# Side-chain changes in a nanobody against a Vibrio DUF3892 protein

The target was a DUF3892 domain-containing protein from Vibrio.

Target sequence: MKVATCVKKDEKGNITNIGFNNNKMTVTYGVAMLMTENGETNLEISETKDGKRYLRQKGDESLSNNLDNLPICS

Starting nanobody, numbered sequentially like the target: QVQLQESGGGLVQAGGSLRLSCAASERFSSIDAMGWFRQAPGREREFLAQITLSDGSTYYAESVKDRTTISRDNAKNTVYLEMNNLNADDTGIYFCAAAVVYRDKGGTGEIYWGQGTQVTVSS

Structure prediction before any mutation:
Amino acid sequence: MKVATCVKKDEKGNITNIGFNNNKMTVTYGVAMLMTENGETNLEISETKDGKRYLRQKGDESLSNNLDNLPICS
Amino acid sequence: QVQLQESGGGLVQAGGSLRLSCAASERFSSIDAMGWFRQAPGREREFLAQITLSDGSTYYAESVKDRTTISRDNAKNTVYLEMNNLNADDTGIYFCAAAVVYRDKGGTGEIYWGQGTQVTVSS
């Protein structure tokens, strides 16, 4: 199980990369989607109200399971 | 809207190698990442390897990384999986997958899967 611990963002605030396992492995958003679809991460794929898919943290930790709340990868 | 076509599967002798191809219907500049997965009968699907198409960086599952290579040919819109020293546990259906990310749309995406190609390792 890979655990998301940090993110990188572009200048518009879109998440571009996700770091796993205390930043030992940093992958692009698309790679993280592939890993999550295969059940390898603590993330889930959810949908916006417009039907678009995105990554989020699973809700078993707290009410603030949004990836935006993770620290920025250094 | 991304269509993926795997090829190169079939019967392989134990100790041999496989080389699979996955051709994408879109240019690599439209795809964030591609990866290879496999599923043996009665087992969960297993991640093998993935490649970031913007910079060519790779990531491998620890269980196979010493005998596995993912690579790409940008001109052919194709990624490859090479795996050496095959054994019976490598038998299964090998799937290609692609992730497309829509940054103009607030950071959403889609995942596309190929049909899979059967690899059977004989002793």
């Amino acid at each position: 199980m890979k655990v998301a611990t940090c993110v990188k963002k572009d200048e518009k605030g879109n998440i571009t990369n996700i770091g796993f396992n205390n930043n030992k492995m940093t992958v692009t958003y698309g790679v993280a989607m592939l890993m999550t679809e295969n059940g390898e991460t603590n993330l889930e794929i959810s949908e916006t109200k417009d039907g678009k898919r995105y990554l989020r943290q699973k809700g078993d930790e707290s009410l603030s399971n949004n990836l935006d709340n993770l620290p920025i990868c250094s | 809207q991304v269509q993926l076509q795997e090829s190169g599967g079939g019967l392989v002798q134990a100790g041999g190698s496989l080389r699979l191809s996955c051709a994408a219907s879109e240019r690599f500049s439209s795809i964030d990442a591609m990866g290879w997965f496999r599923q043996a009968p009665g087992r969960e699907r297993e991640f093998l390897a993935q490649i970031t198409l913007s910079d060519g960086s790779t990531y491998y599952a620890e269980s196979v990384k010493d005998r596995t290579t993912i690579s790409r040919d940008n001109a052919k819109n194709t990624v490859y999986l090479e795996m050496n020293n095959l054994n019976a546990d490598d038998t299964g259906i090998y799937f290609c997958a692609a992730a497309v990310v829509y940054r103009d749309k607030g950071g959403t995406g889609e995942i596309y899967w190929g049909q899979g190609t059967q690899v059977t390792v004989s002793s």

All structures and binding effects were computed rather than measured, and may be mistaken.

## 1. G107→A and G109→L

G107→A with G109→L was predicted to weaken binding greatly relative to the template, the best design so far. These CDR3 glycines had formed backbone hydrogen bonds to target Y29 and R53, respectively. The mutant had no reliable pose, leaving the cause unresolved.

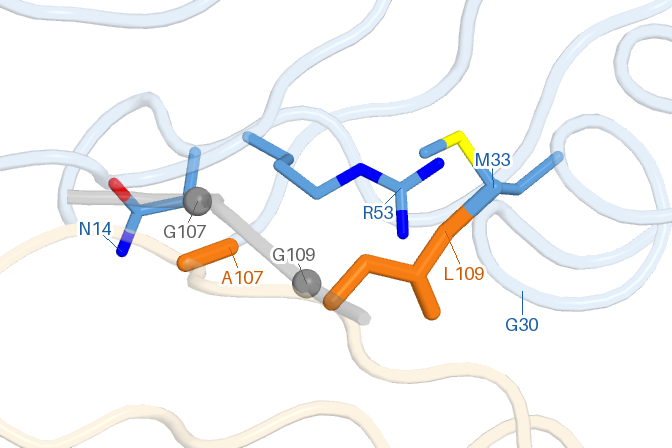
G107→A and G109→L near target N14, G30, M33 and R53, with old side chains gray, new ones orange and target residues blue. Each close-up shows one of several predicted models, with close polar atoms joined by dashes; the discussion ignores those that don't recur across predictions.

## 2. G107→T

The binder with G107→T was expected to bind more avidly than the template, and replaced it. Threonine exchanged glycine's backbone bond to target Y29 for packing against that residue and a hydrogen bond to the target's I15 backbone, probably benefiting from having both methyl and hydroxyl groups. Binder R103 also moved its hydrogen bond from target N14 to I15.

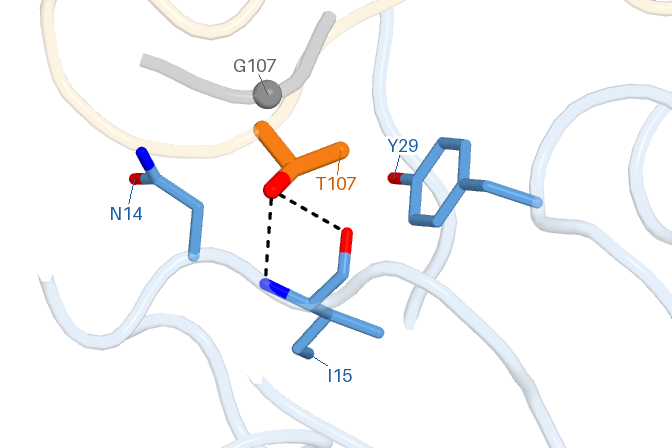
G107→T beside target N14, I15 and Y29.

## 3. A33→V, R103→N and I111→L

After A33→V, R103→N and I111→L, the binder was predicted to bind tighter, and all three were carried forward. In CDR1, valine extended alanine's contact with target V31 to G30. In CDR3, asparagine retained only target N14, while leucine kept isoleucine's partners, target M33, L34 and E37.

The pose shifted: binder D32 lost target T28 and G30, while framework F37 gained target M35 and framework F47 gained M25 and V27. This hydrophobic packing may have helped, but no single change could be credited.

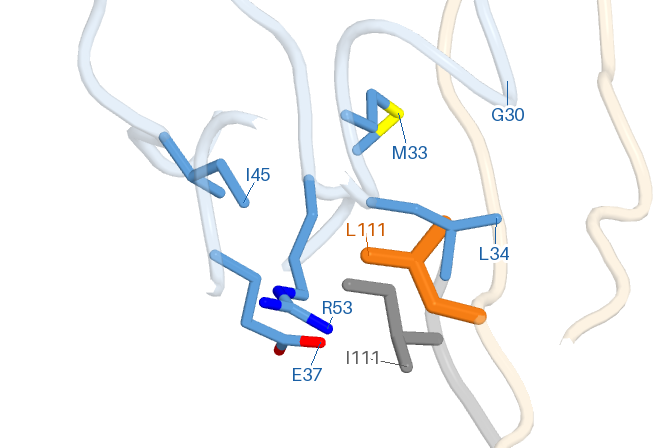
I111→L among target M33, L34, E37 and R53.

## 4. V33→F, Q50→H and T108→N

Together, V33→F, Q50→H and T108→N sharply weakened predicted binding. In the template, V33 lay against target G30 and V31, T108 against target K52 and R53, and Q50 of CDR2 against target V27 and V31 while bonding to the T28 backbone. Phenylalanine may have crowded the target helix, but no dependable pose emerged to show this.

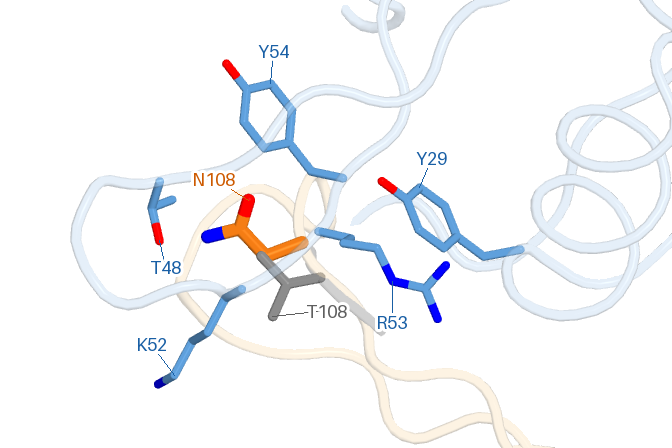
T108→N near target K52, R53 and Y54.

## 5. A97→L and G109→S

The mutant with A97→L and G109→S was expected to bind far less avidly than the template. In CDR3, A97 had touched target L34, and G109 had paired with the target's R53 backbone. Leucine may have been too bulky, although the mutant could not be placed with confidence.

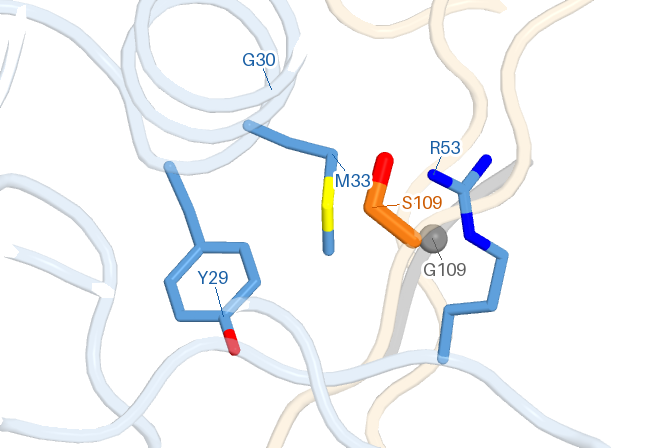
G109→S near target Y29, M33 and R53.

## 6. Y59→N and L111→F

After Y59→N and L111→F, the binder was predicted to bind about as before, so the template stayed. In CDR2, Y59 had packed along target M25, T26 and V27 and bonded to the K24 and T26 backbones; asparagine kept only the T26 bond. Phenylalanine added target I45 and R53 to leucine's contacts, perhaps offsetting that loss.

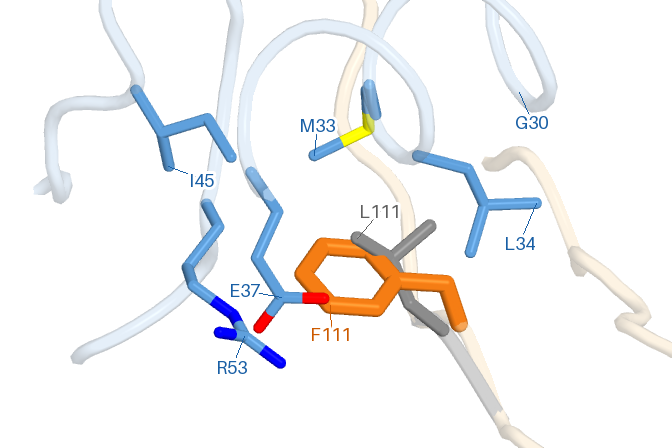
L111→F among target M33, L34, E37, I45 and R53.

## 7. Y59→W

Y59→W was predicted to weaken binding substantially. Tryptophan lost tyrosine's hydrogen bonds and touched only target M25, while binder F47 lost target V27. The larger ring system apparently fitted this strand poorly.

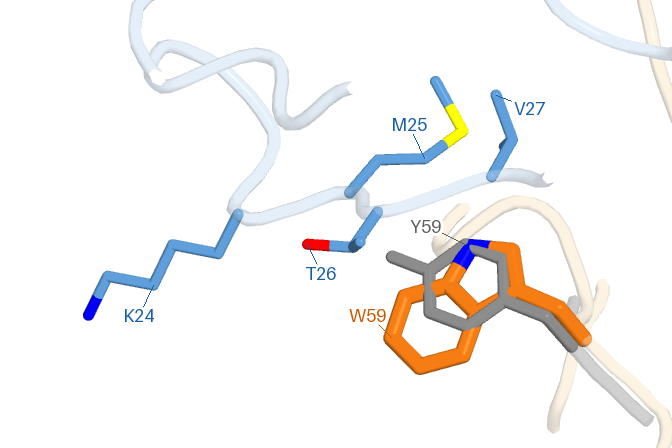
Y59→W beside target K24, M25, T26 and V27.

## 8. T107→V and T108→E

With T107→V and T108→E, the binder was expected to bind much less avidly than the template. Valine kept the packing and backbone bond that T107 now made with target Y29, adding N14 and I15. Glutamate touched target K52 but lost R53, forming no salt bridge despite their complementary charge. Binder N103 also lost target N14. Either change could have been responsible.

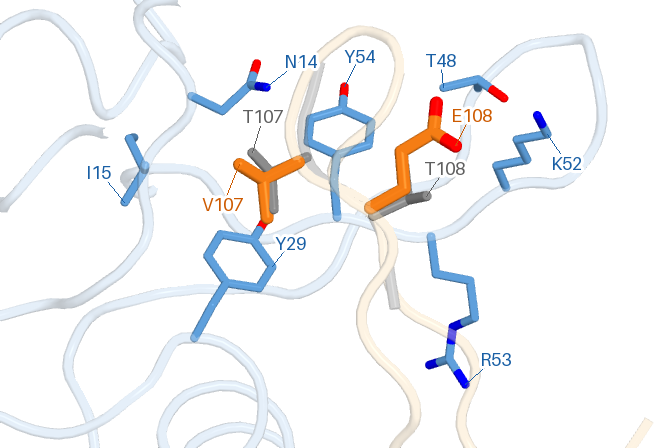
T107→V and T108→E near target N14, I15, Y29, K52 and R53.

## 9. Y59→S and A99→N

After Y59→S and A99→N, the binder was predicted to bind far more loosely. Serine retained only tyrosine's bond to the target's T26 backbone. In CDR3, alanine had rested on target G30, whereas asparagine merely grazed T28 and G30. Binder V33, A97 and N103 also lost contacts, suggesting poorer seating overall.

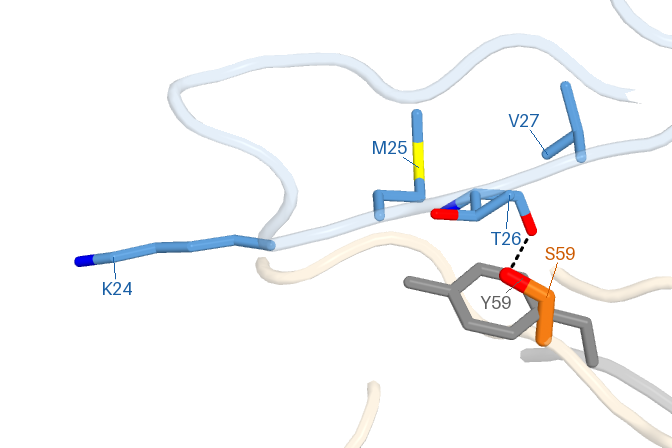
Y59→S beside target K24, M25, T26 and V27.

## 10. S57→R, N103→Y and L111→I

S57→R, N103→Y and L111→I weakened predicted binding. Arginine only brushed target T26 from a previously unengaged CDR2 position, tyrosine added target T16 to N14, and isoleucine kept leucine's partners. Binder F37 lost target M35 and F47 lost V27 and V31, which may have outweighed new contacts in CDR3.

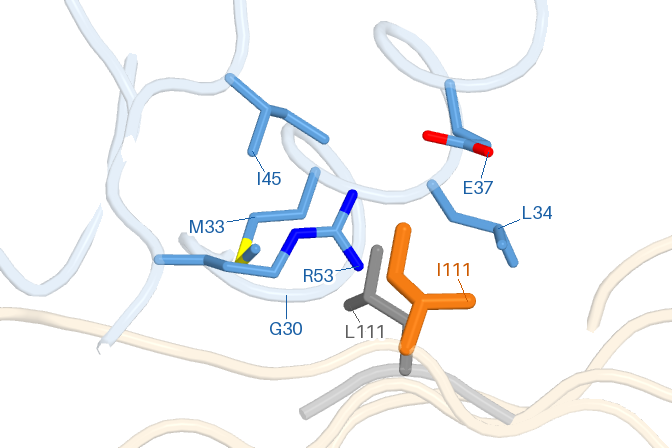
L111→I among target M33, L34 and E37.

## 11. V33→I, T107→S and T108→A

The binder with V33→I, T107→S and T108→A was expected to bind far less avidly than the template. These changes enlarged the side chain facing target G30 and V31 and trimmed those against target Y29, K52 and R53. Without a credible pose, their effects could not be separated.

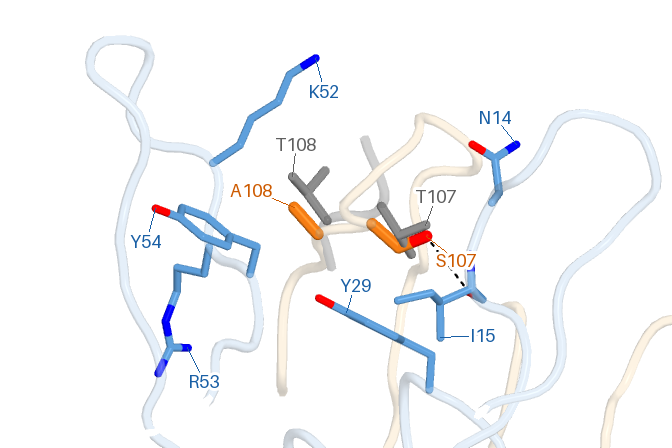
T107→S and T108→A near target Y29, K52 and R53.

## 12. Q50→H

After Q50→H alone, the binder was predicted to bind more loosely. Histidine kept target V31 but lost V27 and the bond to the T28 backbone, while binder F37 and F47 traded hydrophobic partners for target N38 and E40. The rigid ring probably could not reproduce glutamine's reach.

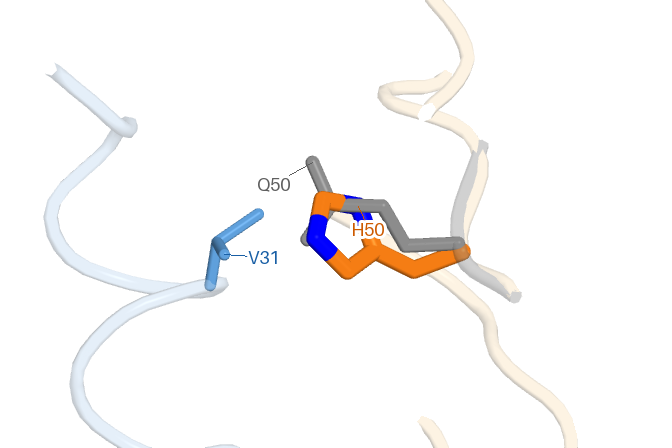
Q50→H beside target V31, with the old binder superimposed on the new pose.

## 13. Q50→N and A97→G

Q50→N with A97→G was predicted to weaken binding severely. Asparagine, shorter than glutamine, likewise kept only target V31, and glycine scarcely reached target L34, where alanine's methyl had packed. Binder F47 lost target V27 and V31. Both shortened residues plausibly contributed.

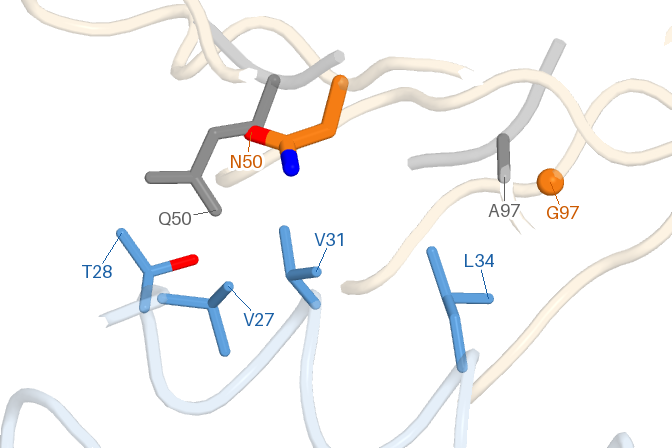
Q50→N and A97→G near target V27, T28, V31 and L34.

## 14. Y59→F and G109→A

The mutant with Y59→F and G109→A was expected to bind more avidly than the template, and succeeded it. Phenylalanine gave up tyrosine's hydrogen bonds but stayed against target M25 and V27. Alanine preserved the backbone pairing with target R53 and added packing on Y29 and M33. Its methyl may have filled a small gap, though neither change was tested alone.

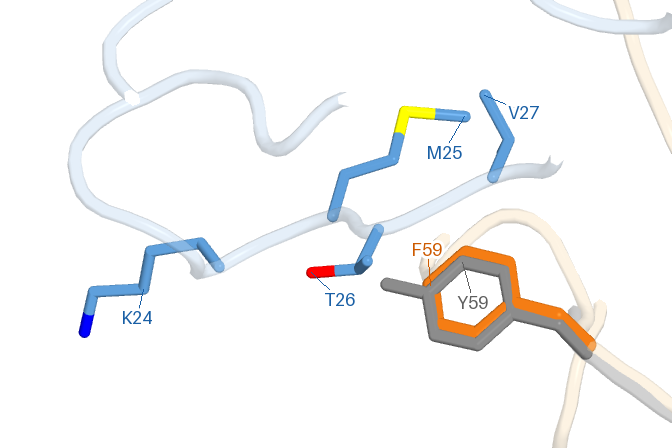
Y59→F beside target K24, M25, T26 and V27.

## 15. V33→T and A109→R

After V33→T and A109→R, the binder was predicted to bind more loosely. Threonine gained a hydrogen bond to target T28 but lost valine's contact with G30. Arginine packed against target Y29, G30 and M33, yet the backbone pairing with R53 disappeared, as did binder T107's bond to target Y29. The long side chain may have displaced the loop.

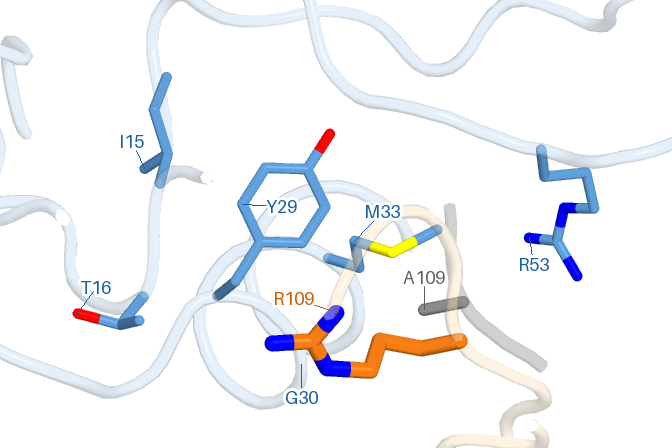
A109→R near target Y29, G30, M33 and R53.

## 16. V33→I

V33→I alone greatly weakened predicted binding. Isoleucine retained target T28 and V31 but lost G30. This modest difference did not fully explain so large an effect, although the extra carbon may have prevented close approach to the helix.

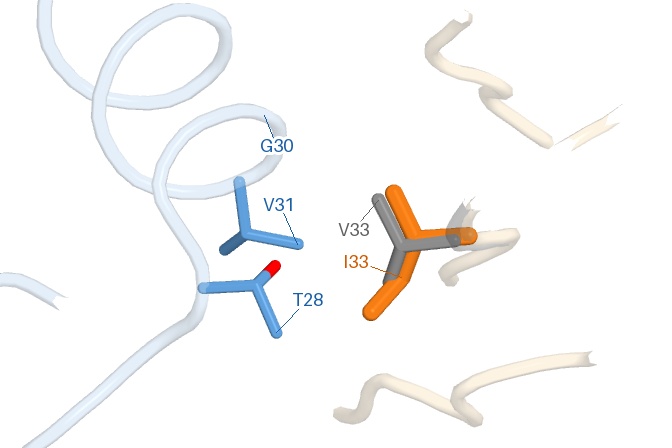
V33→I beside target T28, G30 and V31.

## The final design and the target's preferences

The best design was mutant 14, carrying A33→V, Y59→F, R103→N, G107→T, G109→A and I111→L. It had a confidently modelled interface and was predicted to bind far better than the starting nanobody.

Final sequence: QVQLQESGGGLVQAGGSLRLSCAASERFSSIDVMGWFRQAPGREREFLAQITLSDGSTFYAESVKDRTTISRDNAKNTVYLEMNNLNADDTGIYFCAAAVVYNDKGTTAELYWGQGTQVTVSS

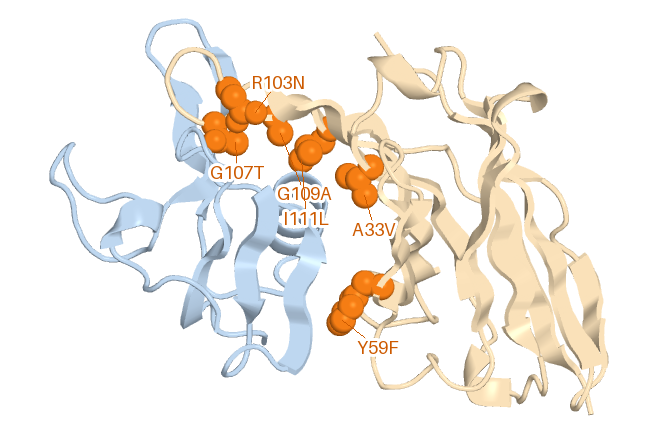
The final complex, with the target pale blue, the binder pale orange and side chains differing from the start shown as orange spheres.

The predictions favored close hydrophobic packing over target M25, V27 and the helix from Y29 to M35. The binder supplied this through aromatic F37, F47 and F59, compact V33, A97 and A99, and L111, with W113 covering target L34 and hydrogen-bonding to E37. Glutamine suited binder position 50, reaching the target's T28 backbone. In CDR3, the favored arrangement placed threonine at 107 against target Y29, threonine at 108 against target K52 and R53, and alanine at 109, paired with the target's R53 backbone.

Single changes argued against isoleucine at binder position 33, histidine at 50 and tryptophan at 59. Combined changes suggested, less certainly, avoiding long side chains at 109 and replacements of A97, A99 or T108.